How does a binder hold on to a surface where acidic side chains lie among greasy and aromatic ones? Charges need partners, nonpolar patches need cover, and both must be supplied from the same backbone. That is the problem posed by this DUF2691 domain-containing protein from Clostridium, and our starting point is an arginine-rich, helical minibinder of 89 residues.

Target sequence: MQWRKTMRGISFKVDDRDEHILWTILRGIEIENLWWHISEDEVYNDINESIFKNSYIKGEGFLEIIQEKSYTVISANIKAYPPNSVPNHIENYDEFIKSKCKIVILCSDVFYYEIYVDDSSVIETLKSNVIKGNISDLEYITEENDARTSFSVI

Starting binder: MRRRRRRRRRRRIRLYLLRLLRIAREMRADGYPNREIAEVIYRRIERFLERPERHGDHRYDRHLRRLARRLRRRSGGDVVEELEEFLEE

Modelled complex:
């Protein structure tokens, strides 16, 4: 019968002229209704100061940071959880789908983004934002093509 | 403003290379041989150079390619020293 790839997320490459890239990607997502865990981050303002001071941030605070500040993302591992959740160790996709985590954003080597979601309806919002942005090489991440064995951006 | 754009581009590359230097130093502290460190670093630089094409600083990209080629060579110098010297320019 039907052969169908299981959608995991999207990948793309970002032109780093956008100093609000996380807002560009995430607008239209209910950012305020999630809690955001930040790790492996090298995200700097124009005086080379890290913009994230805490590793676990409520959605209102996270939204304010990504929308209002100007920054450059060198690397980041960002995970979204339902409110009042305790963040988990999530080292790979299998752990992600068994967890309460809703969104994983992986930025490596400045330009390469991979975003995994538990709710496939979120993919369409992300895709729309990427298409409207100055962003290239948009591809779906599927069970078949996902070569990533670890959610580390080191 | 082409100068402002070029300055932002060079700053971004410098931040990335500082990250690579931190990685190289950590690997050295963990006891990795220089050849393994070099392979990790030059592969990352090569991936970085595959970024979306824009009107950019072609001369600077050429310098990055030279750095990656030096690190790729089996008899290449100390990776940490190579990165430090590149960043001091």
């Amino acid at each position: 019968m039907q052969w169908r790839k299981t959608m995991r997320g999207i990948s793309f490459k970002v032109d780093d002229r956008d100093e609000h890239i996380l807002w560009t990607i995430l607008r239209g997502i209910e950012i305020e209704n999630l809690w955001w865990h930040i790790s492996e981050d090298e995200v700097y303002n124009d005086i080379n100061e890290s913009i994230f001071k805490n590793s676990y941030i409520k959605g209102e605070g996270f939204l304010e940071i990504i929308q209002e500040k100007s920054y450059t993302v060198i690397s980041a591992n960002i995970k979204a959880y339902p409110p009042n959740s305790v963040p988990n160790h999530i080292e790979n996709y299998d752990e992600f789908i068994k967890s309460k985590c809703k969104i994983v954003i992986l930025c490596s080597d400045v330009f390469y983004y991979e975003i995994y979601v538990d709710d496939s309806s979120v993919i369409e919002t992300l895709k729309s934002n990427v298409i409207k942005g100055n962003i290239s090489d948009l591809e779906y991440i599927t069970e078949e093509n996902d070569a990533r064995t670890s959610f580390s951006v080191i | 403003m082409r100068r402002r754009r070029r300055r932002r581009r060079r700053r971004r590359i410098r931040l990335y290379l500082l990250r690579l230097l931190r990685i190289a130093r950590e690997m050295r502290a963990d006891g990795y041989p220089n050849r393994e460190i070099a392979e990790v670093i030059y592969r990352r630089i090569e991936r970085f150079l595959e970024r979306p094409e824009r009107h950019g600083d072609h001369r600077y990209d050429r310098h990055l390619r030279r750095l990656a080629r030096r690190l790729r060579r089996r008899s290449g110098g100390d990776v940490v020293e190579e990165l430090e010297e590149f960043l001091e320019e």

Every structure and binding outcome here is a prediction from a computed model, not a measurement. Mutations are always in the binder, and each mutant is compared with the baseline, the best design so far.

Binder R47, in helix 2, forms a salt bridge with target D109 and touches Y112, while loop residue P52 rests on target K13 and F111. How does R47Y/P52Y fare against the baseline?

Result: It is predicted to fare far worse, with no reliable docking position. Two bulky rings may be hard to accommodate here, but either could be responsible.

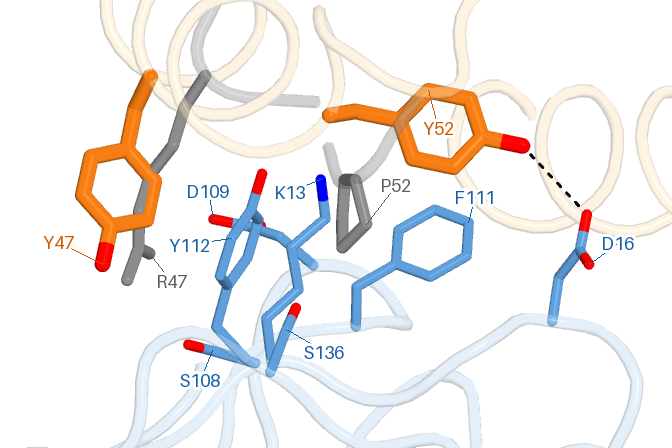
R47Y/P52Y near target K13, D109, F111 and Y112, with old side chains gray, new ones orange and target residues blue. The close-ups each come from a single predicted structure, whose polar contacts are dashed; a bond that most other predictions lack is treated as absent in the text.

In helix 1, binder R11 touches target D46 and hydrogen-bonds to N48 and the N45 backbone. Binder L15 lies against target Y44 and I74. Is complex formation favored or disfavored by R11E/L15F?

Result: Strongly disfavored in the model, which finds no convincing complex. Glutamate may be repelled by target D46, and phenylalanine may overfill the leucine's place.

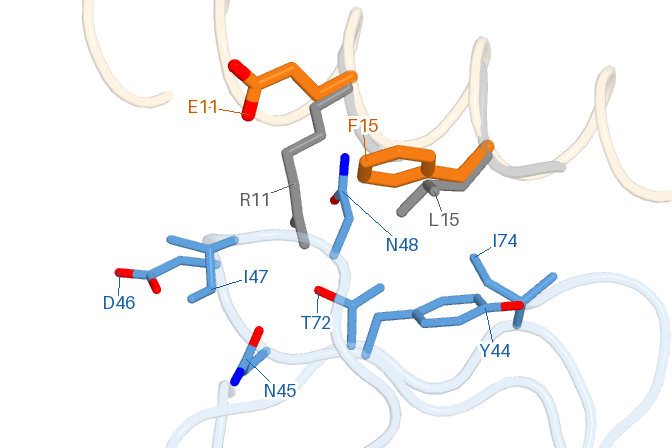
R11E/L15F, laid onto the earlier design's pose, near target Y44, D46, N48 and I74.

Binder R11 sits among those same polar partners, and loop residue R51 leans on target F111. Does R11F/R51Q help, hurt or make no difference?

Result: It is predicted to hurt badly, leaving the binder's placement uncertain. Phenylalanine cannot make R11's hydrogen bonds, a plausible cost, though R51Q may contribute.

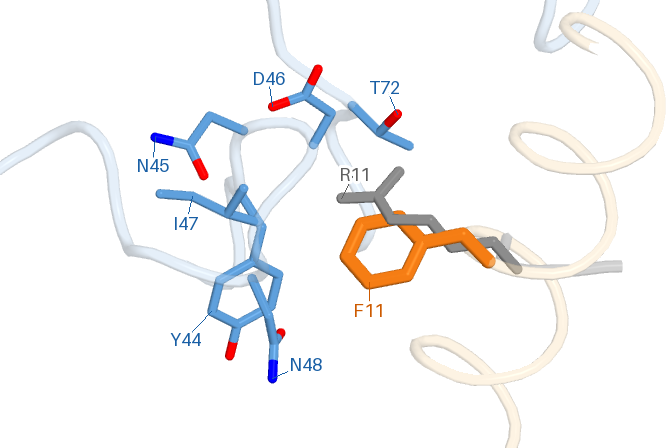
R11F beside target N45, D46 and N48.

Binder R19, in helix 1, forms a salt bridge with target E42 and hydrogen-bonds to S75 and the V153 backbone. Binder R51 touches target F111. Would R19F/R51E raise or lower the predicted affinity?

Result: The predicted affinity rises sharply, and this mutant becomes the baseline. F19 packs against target E42, I74, S75 and I154. E51 keeps the F111 contact and pairs with target K13, despite the nearby D137, while binder R44 gains a hydrogen bond to the V153 backbone. Nonpolar cover and a better charge match could both help, and their shares are unknown.

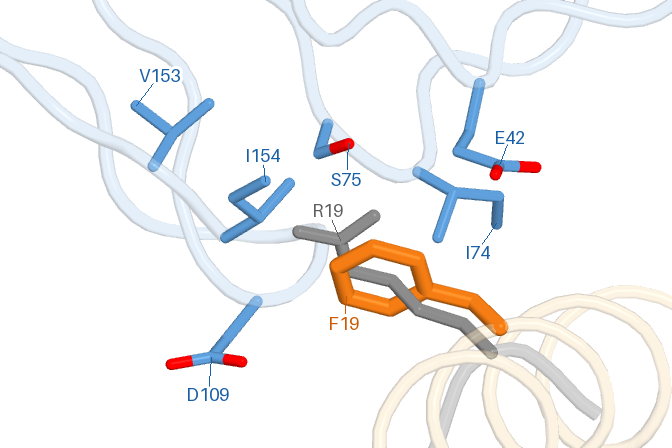
R19F among target E42, I74, S75 and I154.

In this baseline, binder R11 hydrogen-bonds to target N48, T72 and the N45 backbone, and I23, farther along helix 1, touches target I154. How would you characterize the modeled binding of R11L/I23M?

Result: Predicted binding is greatly impaired. L11 touches target D46 but makes no hydrogen bonds, M23 still meets I154, and binder F19 loses contact with S75. Removing the polar group at 11 seems the likelier cause.

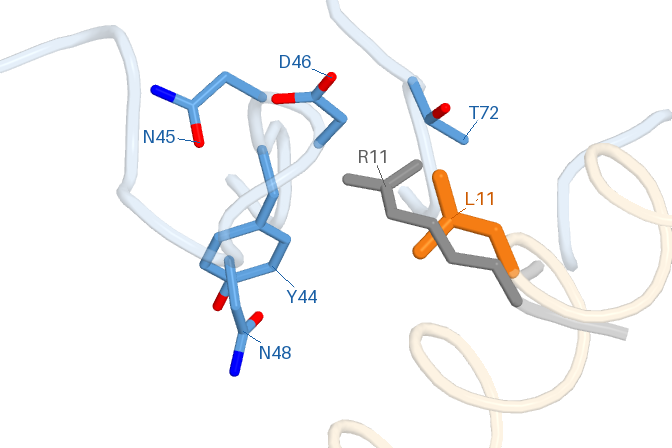
R11L near target N45, D46, N48 and T72.

Binder R5, early in helix 1, sits near the like-charged target R17, and I23 contacts target I154. How does R5Y/I23V compare with the baseline?

Result: The two are predicted to fare about equally, so the baseline stays. Y5 lies against R17, while V23 only grazes I154. Both changes may be tolerated, or small effects may cancel.

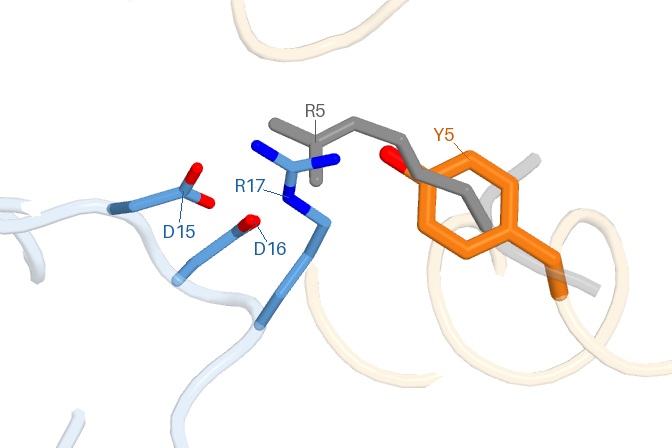
R5Y beside target D16 and R17.

Binder R5 faces target R17, and L15 covers target Y44 and I74. Does R5H/L15G favor or disfavor the complex?

Result: The model strongly disfavors it. H5 finds no lasting partner, G15 hardly reaches I74, and binder R11 loses its hydrogen bonds to N45 and N48. Glycine probably leaves a gap and may also loosen the helix.

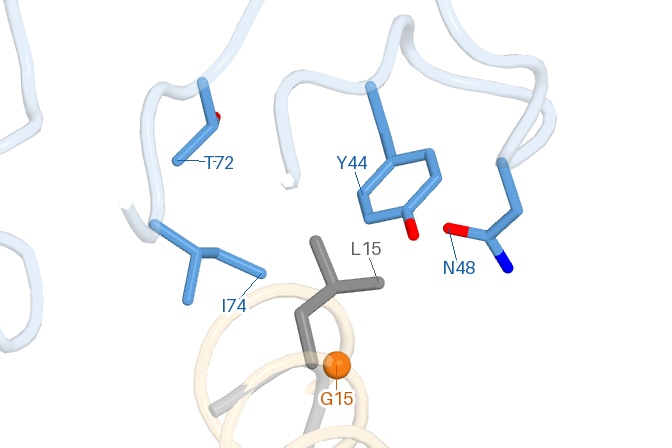
L15G opposite target Y44 and I74.

Besides R5 near target R17, consider binder R47, which pairs with target D109 and meets Y112 through packing and a backbone hydrogen bond. Is R5I/R47L helpful, harmful or neutral?

Result: Neutral in the prediction, and it is not kept. I5 makes no stable contact, while L47 gives up the salt bridge but retains both Y112 interactions. The charge at 47 appears dispensable, so its loss alone is unlikely to explain R47Y/P52Y.

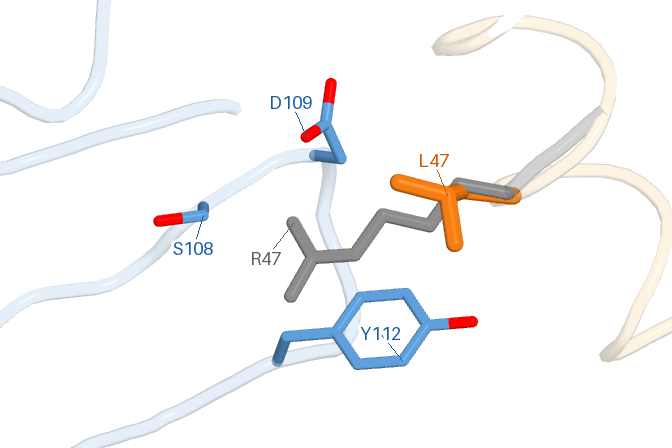
R47L near target D109 and Y112.

Binder E50, in helix 2, just brushes target Y112, and loop residue G56 has no regular target contact. Would E50R/G56P strengthen or weaken predicted binding?

Result: Neither, according to the model, and the baseline stands. R50 and P56 remain just as peripheral, which probably explains the indifference. Binder E51 picks up packing and a hydrogen bond with Y112, without evident benefit.

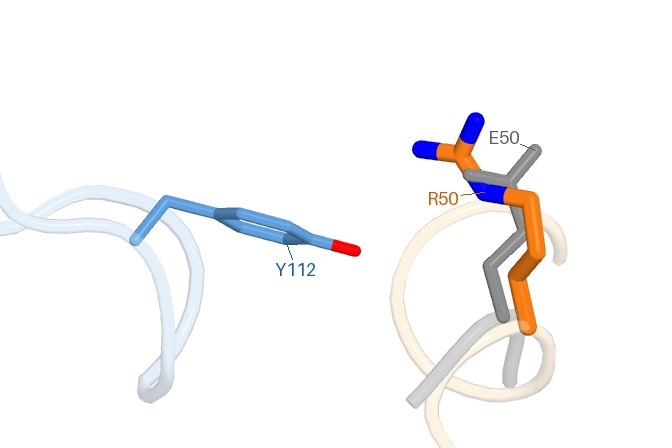
E50R near target Y112.

Binder L15 rests on target Y44 and I74. Its neighbor Y16 packs against target I74, D109 and V110 and hydrogen-bonds to D109. What binding outcome do you expect from L15P/Y16F?

Result: Severely impaired binding is predicted, with no trustworthy pose. Proline likely disrupts helix 1, and phenylalanine lacks the hydroxyl that can bond to D109.

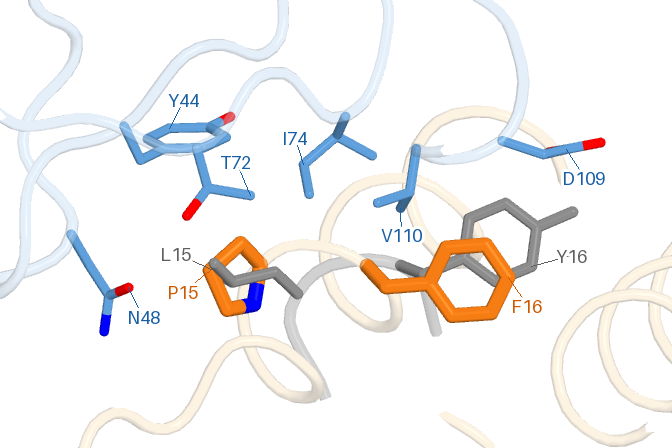
L15P/Y16F near target Y44, I74, D109 and V110.

Binder R44, in helix 2, pairs with target D109 and hydrogen-bonds to the backbone of V153 and I154, while L15 contacts target Y44 and I74. How does L15I/R44V fare?

Result: Far worse in the model, which cannot place it with confidence. Valine can make none of R44's polar links, and isoleucine, branching closer to the backbone, may fit differently from leucine.

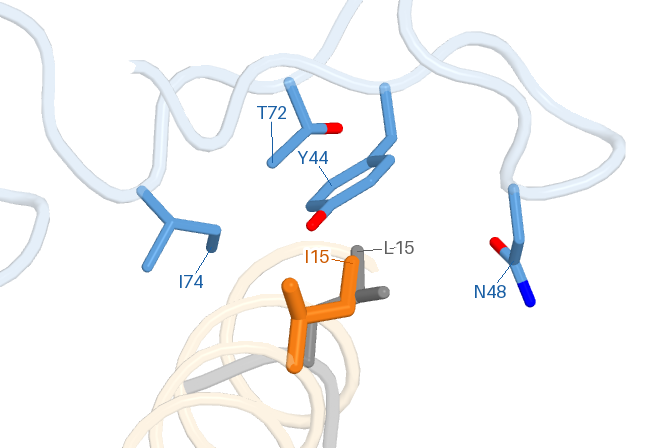
L15I, laid onto the earlier design's pose, near target Y44 and I74.

Binder R22, in helix 1, forms a salt bridge with target E42, and R5 lies near target R17. Is association favored or disfavored by R5K/R22Q?

Result: It is predicted to be disfavored. K5 keeps the like-charge encounter and Q22 loses hold of the target, although binder R9 gains a salt bridge with D16. Since position 5 has accepted less similar residues, the lost E42 pairing is the likelier cost.

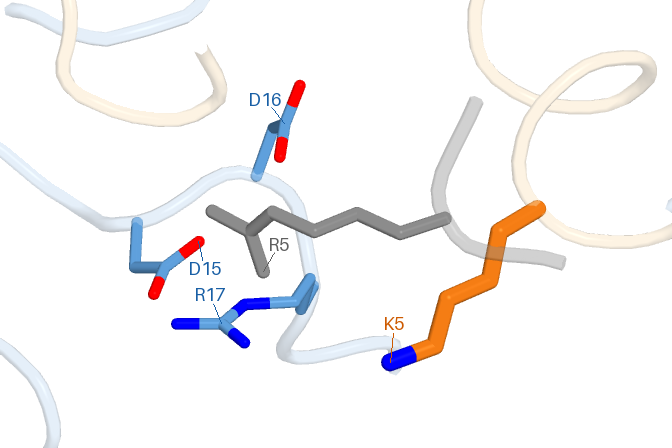
R5K beside target D16 and R17.

Binder F48, in helix 2, covers target V110 and F111, while E51 touches F111 and pairs with target K13. Would you rate F48K/E51D as helping, hurting or neutral?

Result: It hurts greatly in the prediction, and no dependable pose emerges. Lysine brings a charge to a nonpolar patch, and the shorter aspartate may fall short of E51's partners.

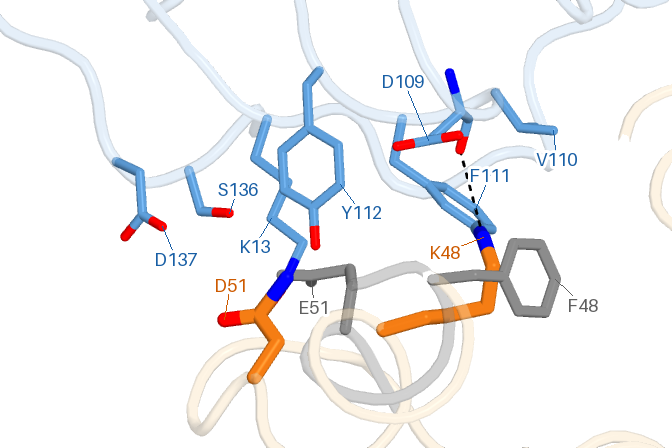
F48K/E51D near target K13, V110 and F111.

Binder R12, in helix 1, packs against target D16, T72 and V110 and hydrogen-bonds to the D16 backbone. Binder R44 links target D109, V153 and I154. Would you expect R12Q/R44L to give a stronger or a weaker binder?

Result: A far weaker one, by prediction, with its docking unresolved. This is another poor outcome with a nonpolar residue at 44, suggesting that the arginine matters, though R12Q could contribute.

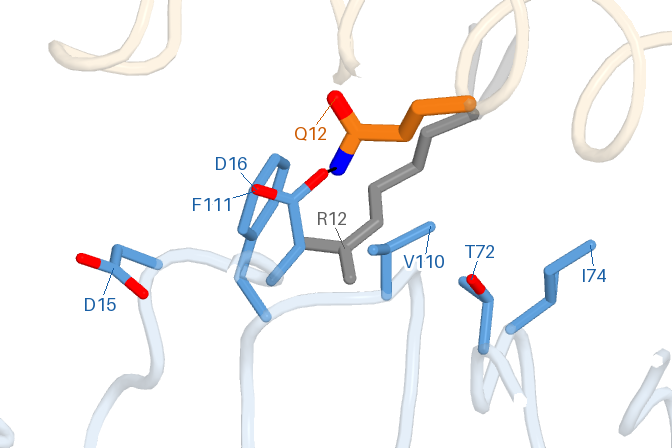
R12Q near target D16, T72 and V110.

Binder R11 hydrogen-bonds to target N45, N48 and T72, and I23 touches target I154. How would you describe the effect of R11N/I23V?

Result: Predicted binding improves, and this mutant becomes the baseline. N11 keeps the N48 hydrogen bond, and V23 packs against I154. Binder R4 gains a salt bridge with target E19, while R8 packs against E19 and bonds to the D16 backbone. A compact, neutral polar residue may let helix 1 settle better. The earlier neutral result with I23V points toward R11N, without isolating it.

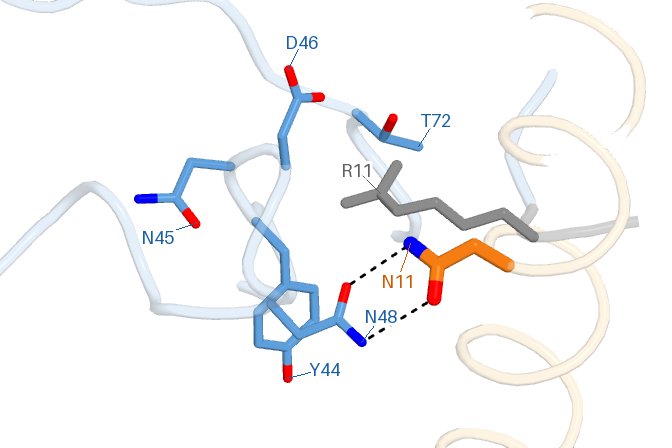
R11N near target N45, N48 and T72.

Binder N11 now bonds to target N48, and L15 touches target Y44, N48 and I74. How does N11G/L15M compare with this baseline?

Result: It is predicted to fare far worse. G11 has no lasting contact, and M15 keeps Y44 and I74 but misses N48. The newly gained R4 and R8 contacts vanish too. Losing hold of N48, or glycine's flexibility, may unsettle this end of the helix.

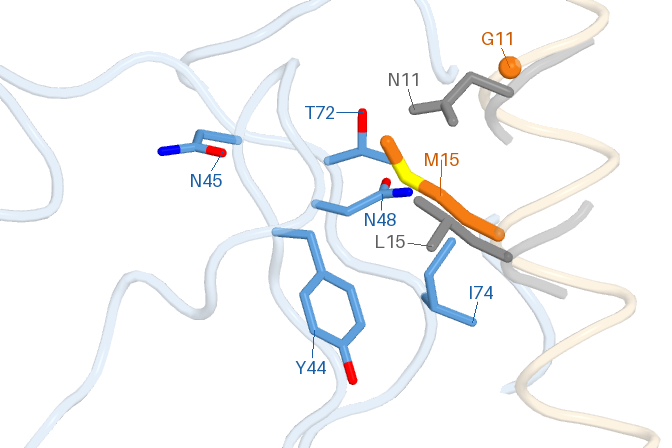
N11G/L15M near target Y44, N48 and I74.

Binder R12 now forms a salt bridge with target D16 and packs against T72 and V110, while loop residue G76 has no steady partner. Is the complex favored or disfavored by R12L/G76D?

Result: Neither, in the model, so the baseline remains. L12 still packs against D16 and V110, and D76 stays unengaged. Some binder contacts with target E19 and I74 disappear at no clear cost. Packing may be enough at 12, which casts more suspicion on R44L in R12Q/R44L.

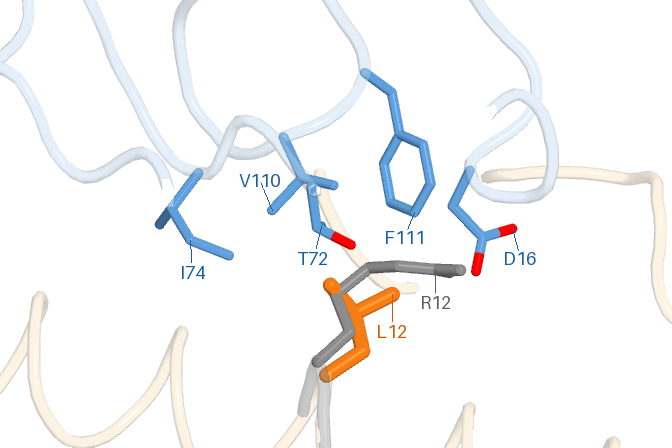
R12L near target D16, T72 and V110.

Binder R5 now pairs with target D16 while lying against R17, and G76 makes no consistent contact. Does R5E/G76N help, hurt or leave things unchanged?

Result: Predicted binding is about the same, and the mutant is not kept. E5 only skims R17, and N76 finds no partner. Tolerance of even a charge reversal suggests that position 5 contributes little.

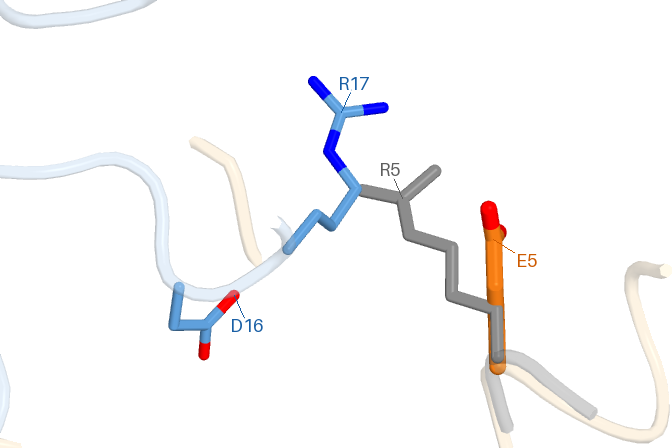
R5E beside target D16 and R17.

The best design overall carries R11N/R19F/I23V/R51E. It is predicted to bind far better than the start, with a confidently modeled interface.

Final binder: MRRRRRRRRRNRIRLYLLFLLRVAREMRADGYPNREIAEVIYRRIERFLEEPERHGDHRYDRHLRRLARRLRRRSGGDVVEELEEFLEE

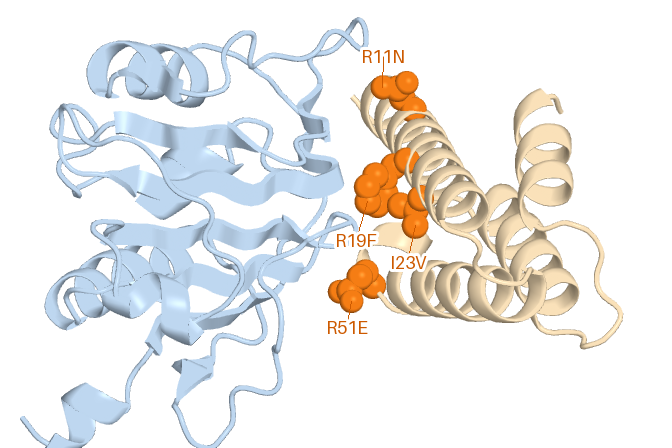
The whole final complex, with the target pale blue, the binder pale orange and the side chains that differ from the start as orange spheres.

What does this target want? The predictions favor a nonpolar core: binder L15 on target Y44 and I74, Y16 on I74 and V110 with a hydrogen bond to D109, F19 on I74 and I154, and F48 on V110 and F111. Around it they favor well-matched polar groups: N11 for target N48, R22 for E42, and R44 for D109 and the V153 and I154 backbone. Glutamate suits binder position 51, where it touches target F111 and bonds to Y112 in the final model, having paired with K13 earlier.

Binder positions 5, 50, 56 and 76 look permissive, leucine can serve at 12 or 47, and valine suffices at 23. The predictions argue against replacing L15, placing glycine, glutamate or a hydrophobic residue at 11, removing the arginines at 22 and 44, putting a charge at 48, or introducing tyrosines at both 47 and 52. Because every mutant carries a pair of changes, each of these single-position preferences remains an inference.